The target was an inhibitor of lysozyme (Ivy) from an unclassified Novosphingobium, and the sequence used may represent one domain of the protein.

Target sequence: MIATRIAVTALTFLASAAALAAPPAKAPPVEAYVGKYPFDKVDGVSFLDHPAVRAAVTRAVSDPKARAWLLDAKGSPFPQVKRENAELVVIGCQQHACDRRNWAIYFNPASNRTRVCYSATGAQSRWYNGRGGSRVLAGSCPS

Starting binder, a helical minibinder of 94 residues: DEEEEEEFMRLYYDFFVDYFKILLRKYRAYRRLKEAGEATEEDRAKLRKYARNLREEIRAFQERYKDATSEEAREFFRAADEMLAVIERVLAAA

The predicted pose of the binder on its target:
Amino acid sequence: MIATRIAVTALTFLASAAALAAPPAKAPPVEAYVGKYPFDKVDGVSFLDHPAVRAAVTRAVSDPKARAWLLDAKGSPFPQVKRENAELVVIGCQQHACDRRNWAIYFNPASNRTRVCYSATGAQSRWYNGRGGSRVLAGSCPS
Amino acid sequence: DEEEEEEFMRLYYDFFVDYFKILLRKYRAYRRLKEAGEATEEDRAKLRKYARNLREEIRAFQERYKDATSEEAREFFRAADEMLAVIERVLAAA
Repeated sequence: MIATRIAVTALTFLASAAALAAPPAKAPPVEAYVGKYPFDKVDGVSFLDHPAVRAAVTRAVSDPKARAWLLDAKGSPFPQVKRENAELVVIGCQQHACDRRNWAIYFNPASNRTRVCYSATGAQSRWYNGRGGSRVLAGSCPS
Repeated sequence: DEEEEEEFMRLYYDFFVDYFKILLRKYRAYRRLKEAGEATEEDRAKLRKYARNLREEIRAFQERYKDATSEEAREFFRAADEMLAVIERVLAAA
């Protein structure tokens, strides 16, 4: 009876992005996290543990060290999730080294895609565009 | 749990202090450009955005923990008020 979900995917050949945009039945809409800390739970799920967010970051960020800081950074403080235009923005940094090791997630809930910035040094940052590419810019990630 | 809340407050206190020090460095750099006649409106807007965002984050954290009574909470609120006062001076001057 999993075939029902496959049939829905098959009916949306040209609208596969719309199928990816739909939230899982167990997880809330990602927009529900605006104004909450990334560790706060909505319906038992935090922003950083949200399957759409984790999947998008995993797809966008090829560097496993960067992924660890973005997704598994135990003890790192995070400001509240903010909306900037069409994106939800979450920033973070390494405690006591926020001007050196820092990152930002710009998640688009309409497409379930994200662009991600990561800096290990603060002198340069790598911007993952969410389409398999990245570019290095001078300076830290935006905060 | 009360111990967990105190740990979060200590982590966020350090986080806000780190960002506050970064704001002060950004402000000093902006003042150097302004004194040299090289500051742009974009430079000013970026500094002001950073300052407003930090102000908002400090105030949001104060509101979330407004009922906390631990020594860590009292130290945080005192330090937060001091940082907010300096942030307001940066916004007024920039």

The site lay mostly on target loops, which supplied Y37, F39 and D40, the stretch from P77 to Q80, and a run from Q94 to D99. Neighbouring strands added K82, I91 and C93. The binder met this surface with its first two helices. All structures and binding effects described here were computed, and none was measured.

Round 1 introduced Y12M in helix 1, and the bottom line was improved predicted binding. The tyrosine had rested against target Y37, F39, P77 and F78 and hydrogen bonded to the F78 backbone. Methionine kept only P77 and F78, while binder F15 and F16 also reached F78. A slimmer, flexible side chain may have let the helix settle more comfortably, outweighing the lost hydrogen bond. Y12M was carried forward.

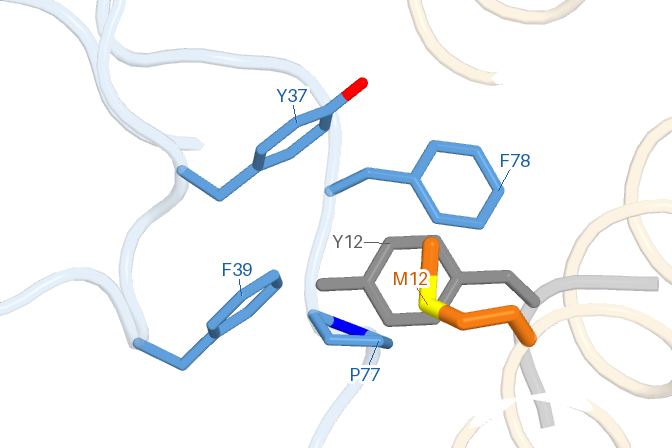
Y12M beside target Y37, F39, P77 and F78, with the old side chain in gray, the new one in orange and target residues in blue. Here and below, any dashes link polar atoms that lie close in one sampled model; a bond that most other predictions lack is treated as absent in the text.

In round 2, F15L, I22F and Y65I together appeared to leave the modelled binder worse at binding. Binder F15 had spanned target G75 to F78 as well as C93, Q95 and C98, whereas leucine reached only S76 and F78. F22 lost target C98, and I65 gave up a marginal contact with target F39. Reduced coverage around the cysteines was a plausible cause, although no one mutation could be blamed. The set was discarded.

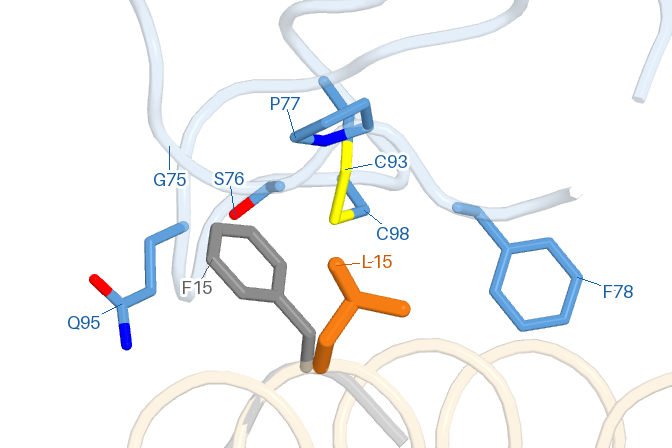
F15L with target G75 to F78, C93, Q95 and C98.

Round 3 tested F8R, which made for an essentially unchanged binder in the prediction. Arginine lay against target F39 as phenylalanine had, probably because its long side chain can also cover an aromatic ring. The running best stayed as it was.

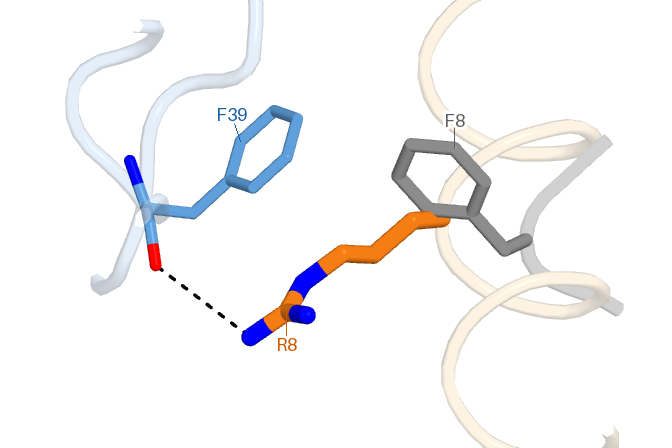
F8R next to target F39.

In round 4, the binder carrying E57Y was computed to bind favorably compared with the running best. This helix 2 glutamate had touched target P79, formed a salt bridge with K82 and hydrogen bonded to the Q80 backbone. Tyrosine traded the polar bonds for packing against all three residues and extended to target I91. Covering the nonpolar P79 and I91 was apparently worth more than an ion pair that had to compete with water. E57Y was retained.

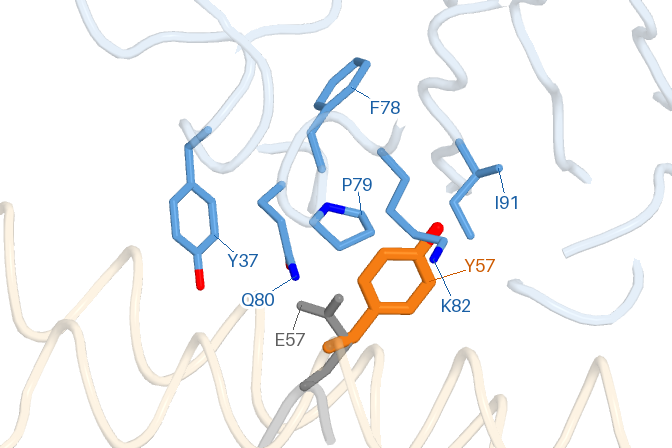
E57Y among target Y37, F78, P79, Q80, K82 and I91.

Round 5 combined F8R, Y19W and F76L, and the net prediction was improved binding. In helix 1, W19 kept the tyrosine's contacts with target C93 and C98 and exchanged I91 and S143 for P79. R8 stayed on target F39 but lost Y37, and position 76, in helix 3, made no lasting target contact in either form. The broad indole seemed well suited to this nonpolar patch, but the round could not separate the contributions. All three mutations entered the running best.

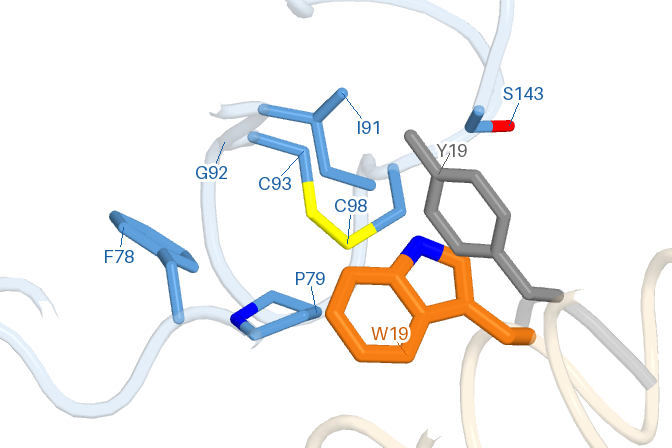
Y19W with target F78, P79, I91, G92, C93, C98 and S143.

In round 6, W19V left the binder far worse at binding in the model. Valine touched only target F78, abandoning P79, C93 and C98, and binder N53 lost its hydrogen bond to target K82. So short a side chain presumably could not fill the space the indole had occupied. Tryptophan remained.

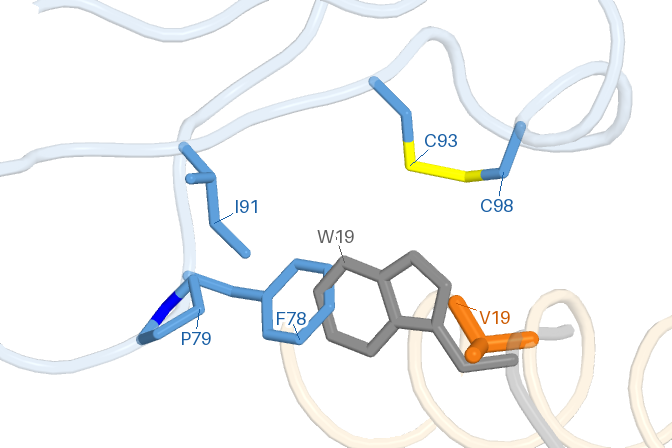
W19V with target F78, P79, I91, C93 and C98.

Round 7 examined D18E, which yielded a binder of about the same predicted strength. The aspartate in helix 1 had leaned on target H96 and C98 and hydrogen bonded to the H96 backbone. Glutamate preserved these contacts, adding Q95 and a hydrogen bond to the C98 backbone. The longer chain's flexibility may have offset those gains, and it was not adopted.

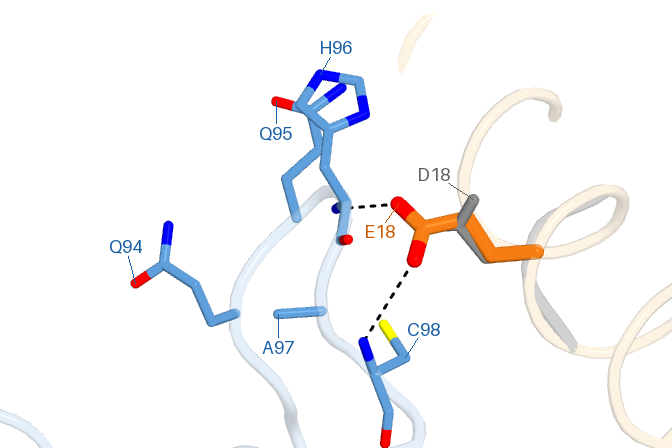
D18E along the target loop from Q94 to C98.

In round 8, the design with F61W was computed to bind unfavorably compared with the running best. Both residues hydrogen bonded to target Y37 through the binder's backbone, so the larger ring added no interaction. The contacts did not explain the decline, and F61 was kept.

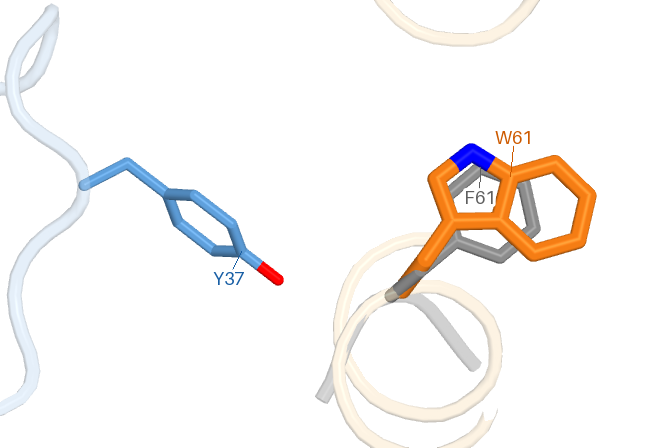
F61W near target Y37.

For F15R, in round 9, the predicted result was poorer binding. Phenylalanine had nestled among target P77, F78, C93, Q95 and C98. Arginine retained only C93 and hydrogen bonded to its backbone. That bond probably could not repay the lost packing and the cost of placing a charge in largely nonpolar surroundings. The mutation was rejected.

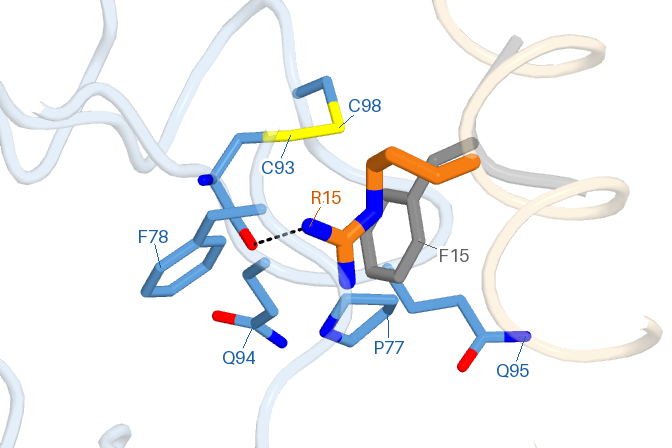
F15R with target P77, F78, C93, Q94, Q95 and C98.

Round 10 made the reversion W19Y, which in this model appeared to weaken binding. Tyrosine still reached target C93 and C98 but lay against F78 instead of P79. This comparison isolated a benefit of the tryptophan from round 5, which stayed. The order of tryptophan, then tyrosine, then valine suggested that the position rewarded a large surface able to join P79 to the cysteines.

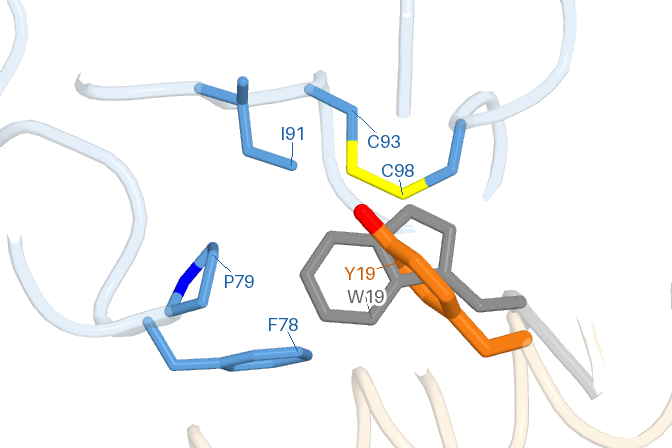
W19Y with target F78, P79, I91, C93 and C98.

In round 11, Y65M made for a far worse predicted binder. The tyrosine in helix 2 had only grazed target F39, and methionine made no consistent contact. Yet binder A60 and N53 lost their hydrogen bonds to target Y37 and K82, and binder D18 slipped off target C98. The small direct loss hardly accounted for the outcome, so Y65 may have helped hold the helices in position. It was left in place.

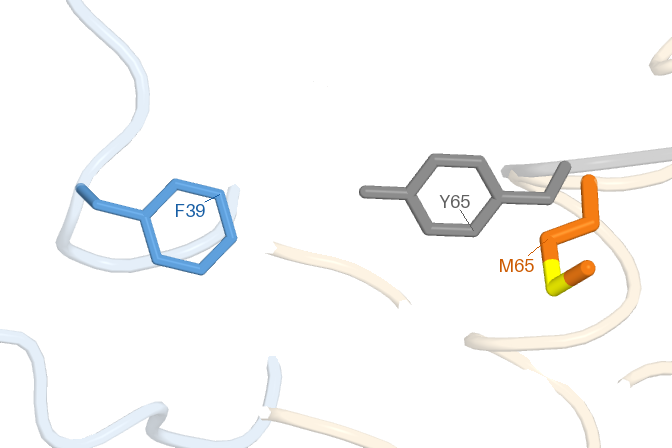
Y65M near target F39.

In round 12, a binder carrying M12A, D18L and A60R was computed to bind far less favorably than the running best. M12 had covered target Y37 and P77, D18 had bonded to the target H96 backbone, and the backbone of A60 had bonded to target Y37. The variant could not be placed reliably on the target, so its contacts were unknown. Lost packing, a missing carboxylate and crowding near Y37 were all possible causes. None of the mutations was kept.

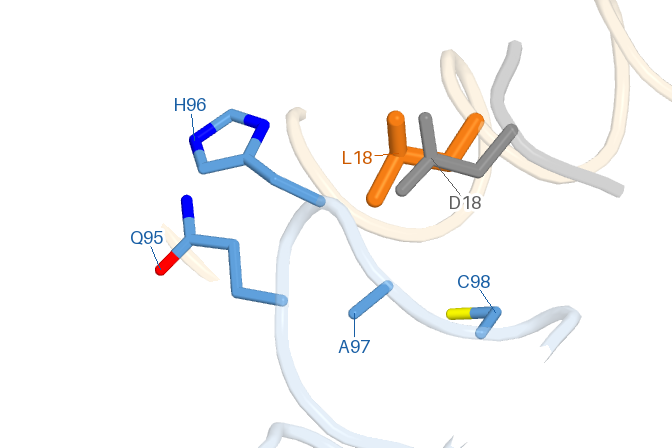
D18L with target Q95, H96, A97 and C98.

Round 13 brought together R8K, I22Y and A60G, and the overall prediction was much poorer binding. K8 still met target F39, and Y22 kept target C98 and D99 while adding a hydrogen bond to D99. However, G60 scarcely reached target Y37, and binder F15 withdrew from both target cysteines. Glycine may have loosened helix 2, or tyrosine may have pushed helix 1 outward, but these effects were not separable. The set was dropped.

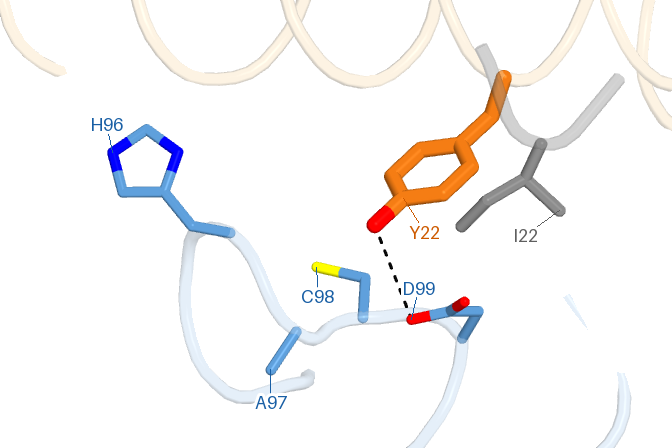
I22Y beside target H96, A97, C98 and D99.

In round 14, N53P appeared to leave the modelled binder much worse at binding. Asparagine had hydrogen bonded to target K82 and to the backbone of target S143, whereas proline merely touched S143. Proline has no polar side chain and lacks the backbone NH that a helix needs, so it probably also distorted helix 2. N53 was preserved.

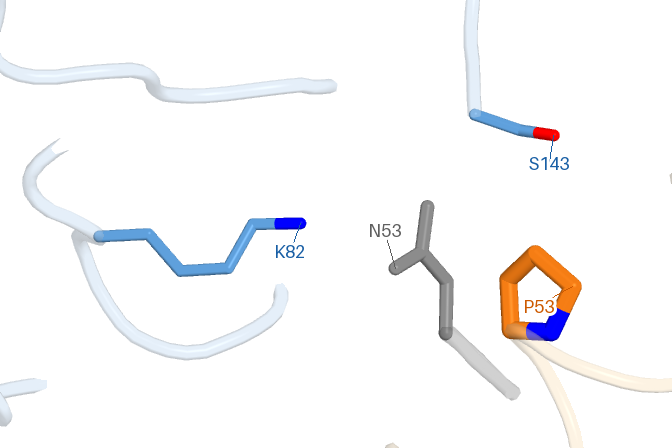
N53P with target K82 and S143.

Round 15 joined L11M, D14Y and F15T, which made for a much weaker binder in the prediction. M11 kept the leucine's contact with target P77, and Y14 lay against target Q95 more fully than aspartate had. T15, however, only brushed target P77, C93 and C98. Loss of the ring was the likeliest cause, in keeping with rounds 2 and 9, though it was not isolated here. The running best was unchanged.

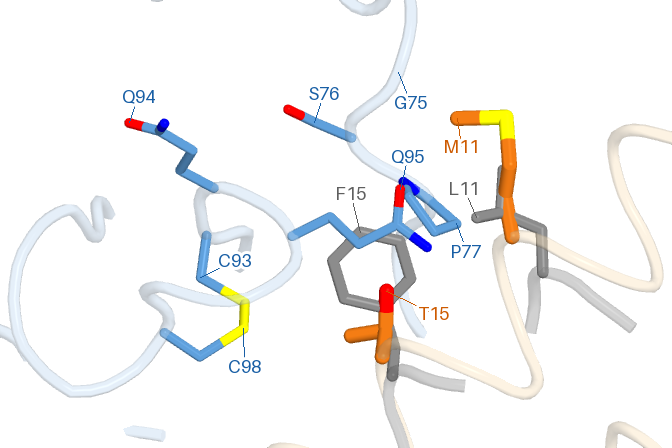
F15T and L11M with target G75 to P77, C93 to Q95, and C98.

In round 16, the binder carrying R8L was computed to bind far less favorably than the running best. Leucine still touched target F39, while binder R64 lost that residue and binder W19 gained target I91. These shifts did not explain so large a decline. Since phenylalanine and arginine had been comparable in round 3, reach or a flat end group may have mattered more than charge. R8 was retained.

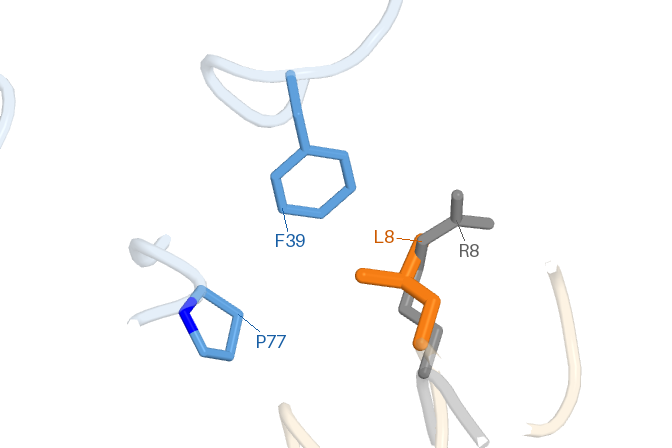
R8L with target F39 and P77.

The best design overall was therefore that of round 5, carrying F8R, Y12M, Y19W, E57Y and F76L. It was predicted to bind far better than the starting design, with a confidently modelled interface.

Final sequence: DEEEEEERMRLMYDFFVDWFKILLRKYRAYRRLKEAGEATEEDRAKLRKYARNLREYIRAFQERYKDATSEEARELFRAADEMLAVIERVLAAA

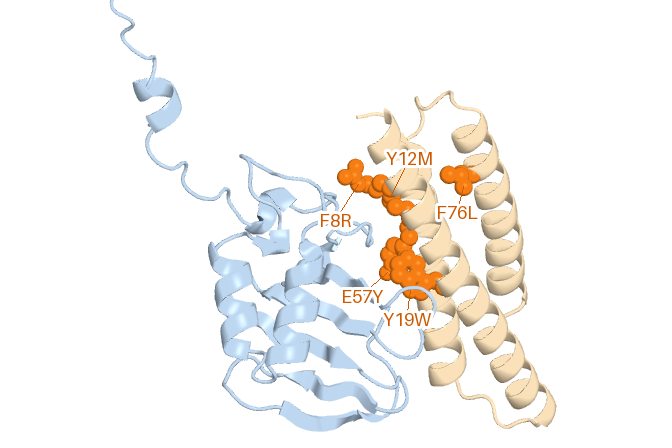
The final complex, with the target in pale blue, the binder in pale orange and side chains that differ from the start as orange spheres.

Taken together, the predictions favored a binder that covered the target's nonpolar surface at P77, P79, I91, C93 and C98 with aromatic side chains: phenylalanine at binder position 15, tryptophan at 19 and tyrosine at 57. At 12, flexible methionine was preferred to tyrosine, and at 8, arginine or phenylalanine served against target F39. Around this core, the preferred design kept an acidic residue at 18 for the target H96 backbone and asparagine at 53 for target K82 and S143. Binder R25, E56 and R64 formed salt bridges with target D99, K82 and D40, although their value went untested.

The predictions disfavored a charge at 15, smaller side chains at 19, leucine at 8, tryptophan at 61, proline at 53 and methionine in place of the seemingly peripheral Y65. Smaller residues at 15 and larger ones at 22 also fared poorly, though only in combinations. Extra hydrogen bonds brought no predicted gain in themselves, and the models generally favored keeping the aromatic core closely packed against the target.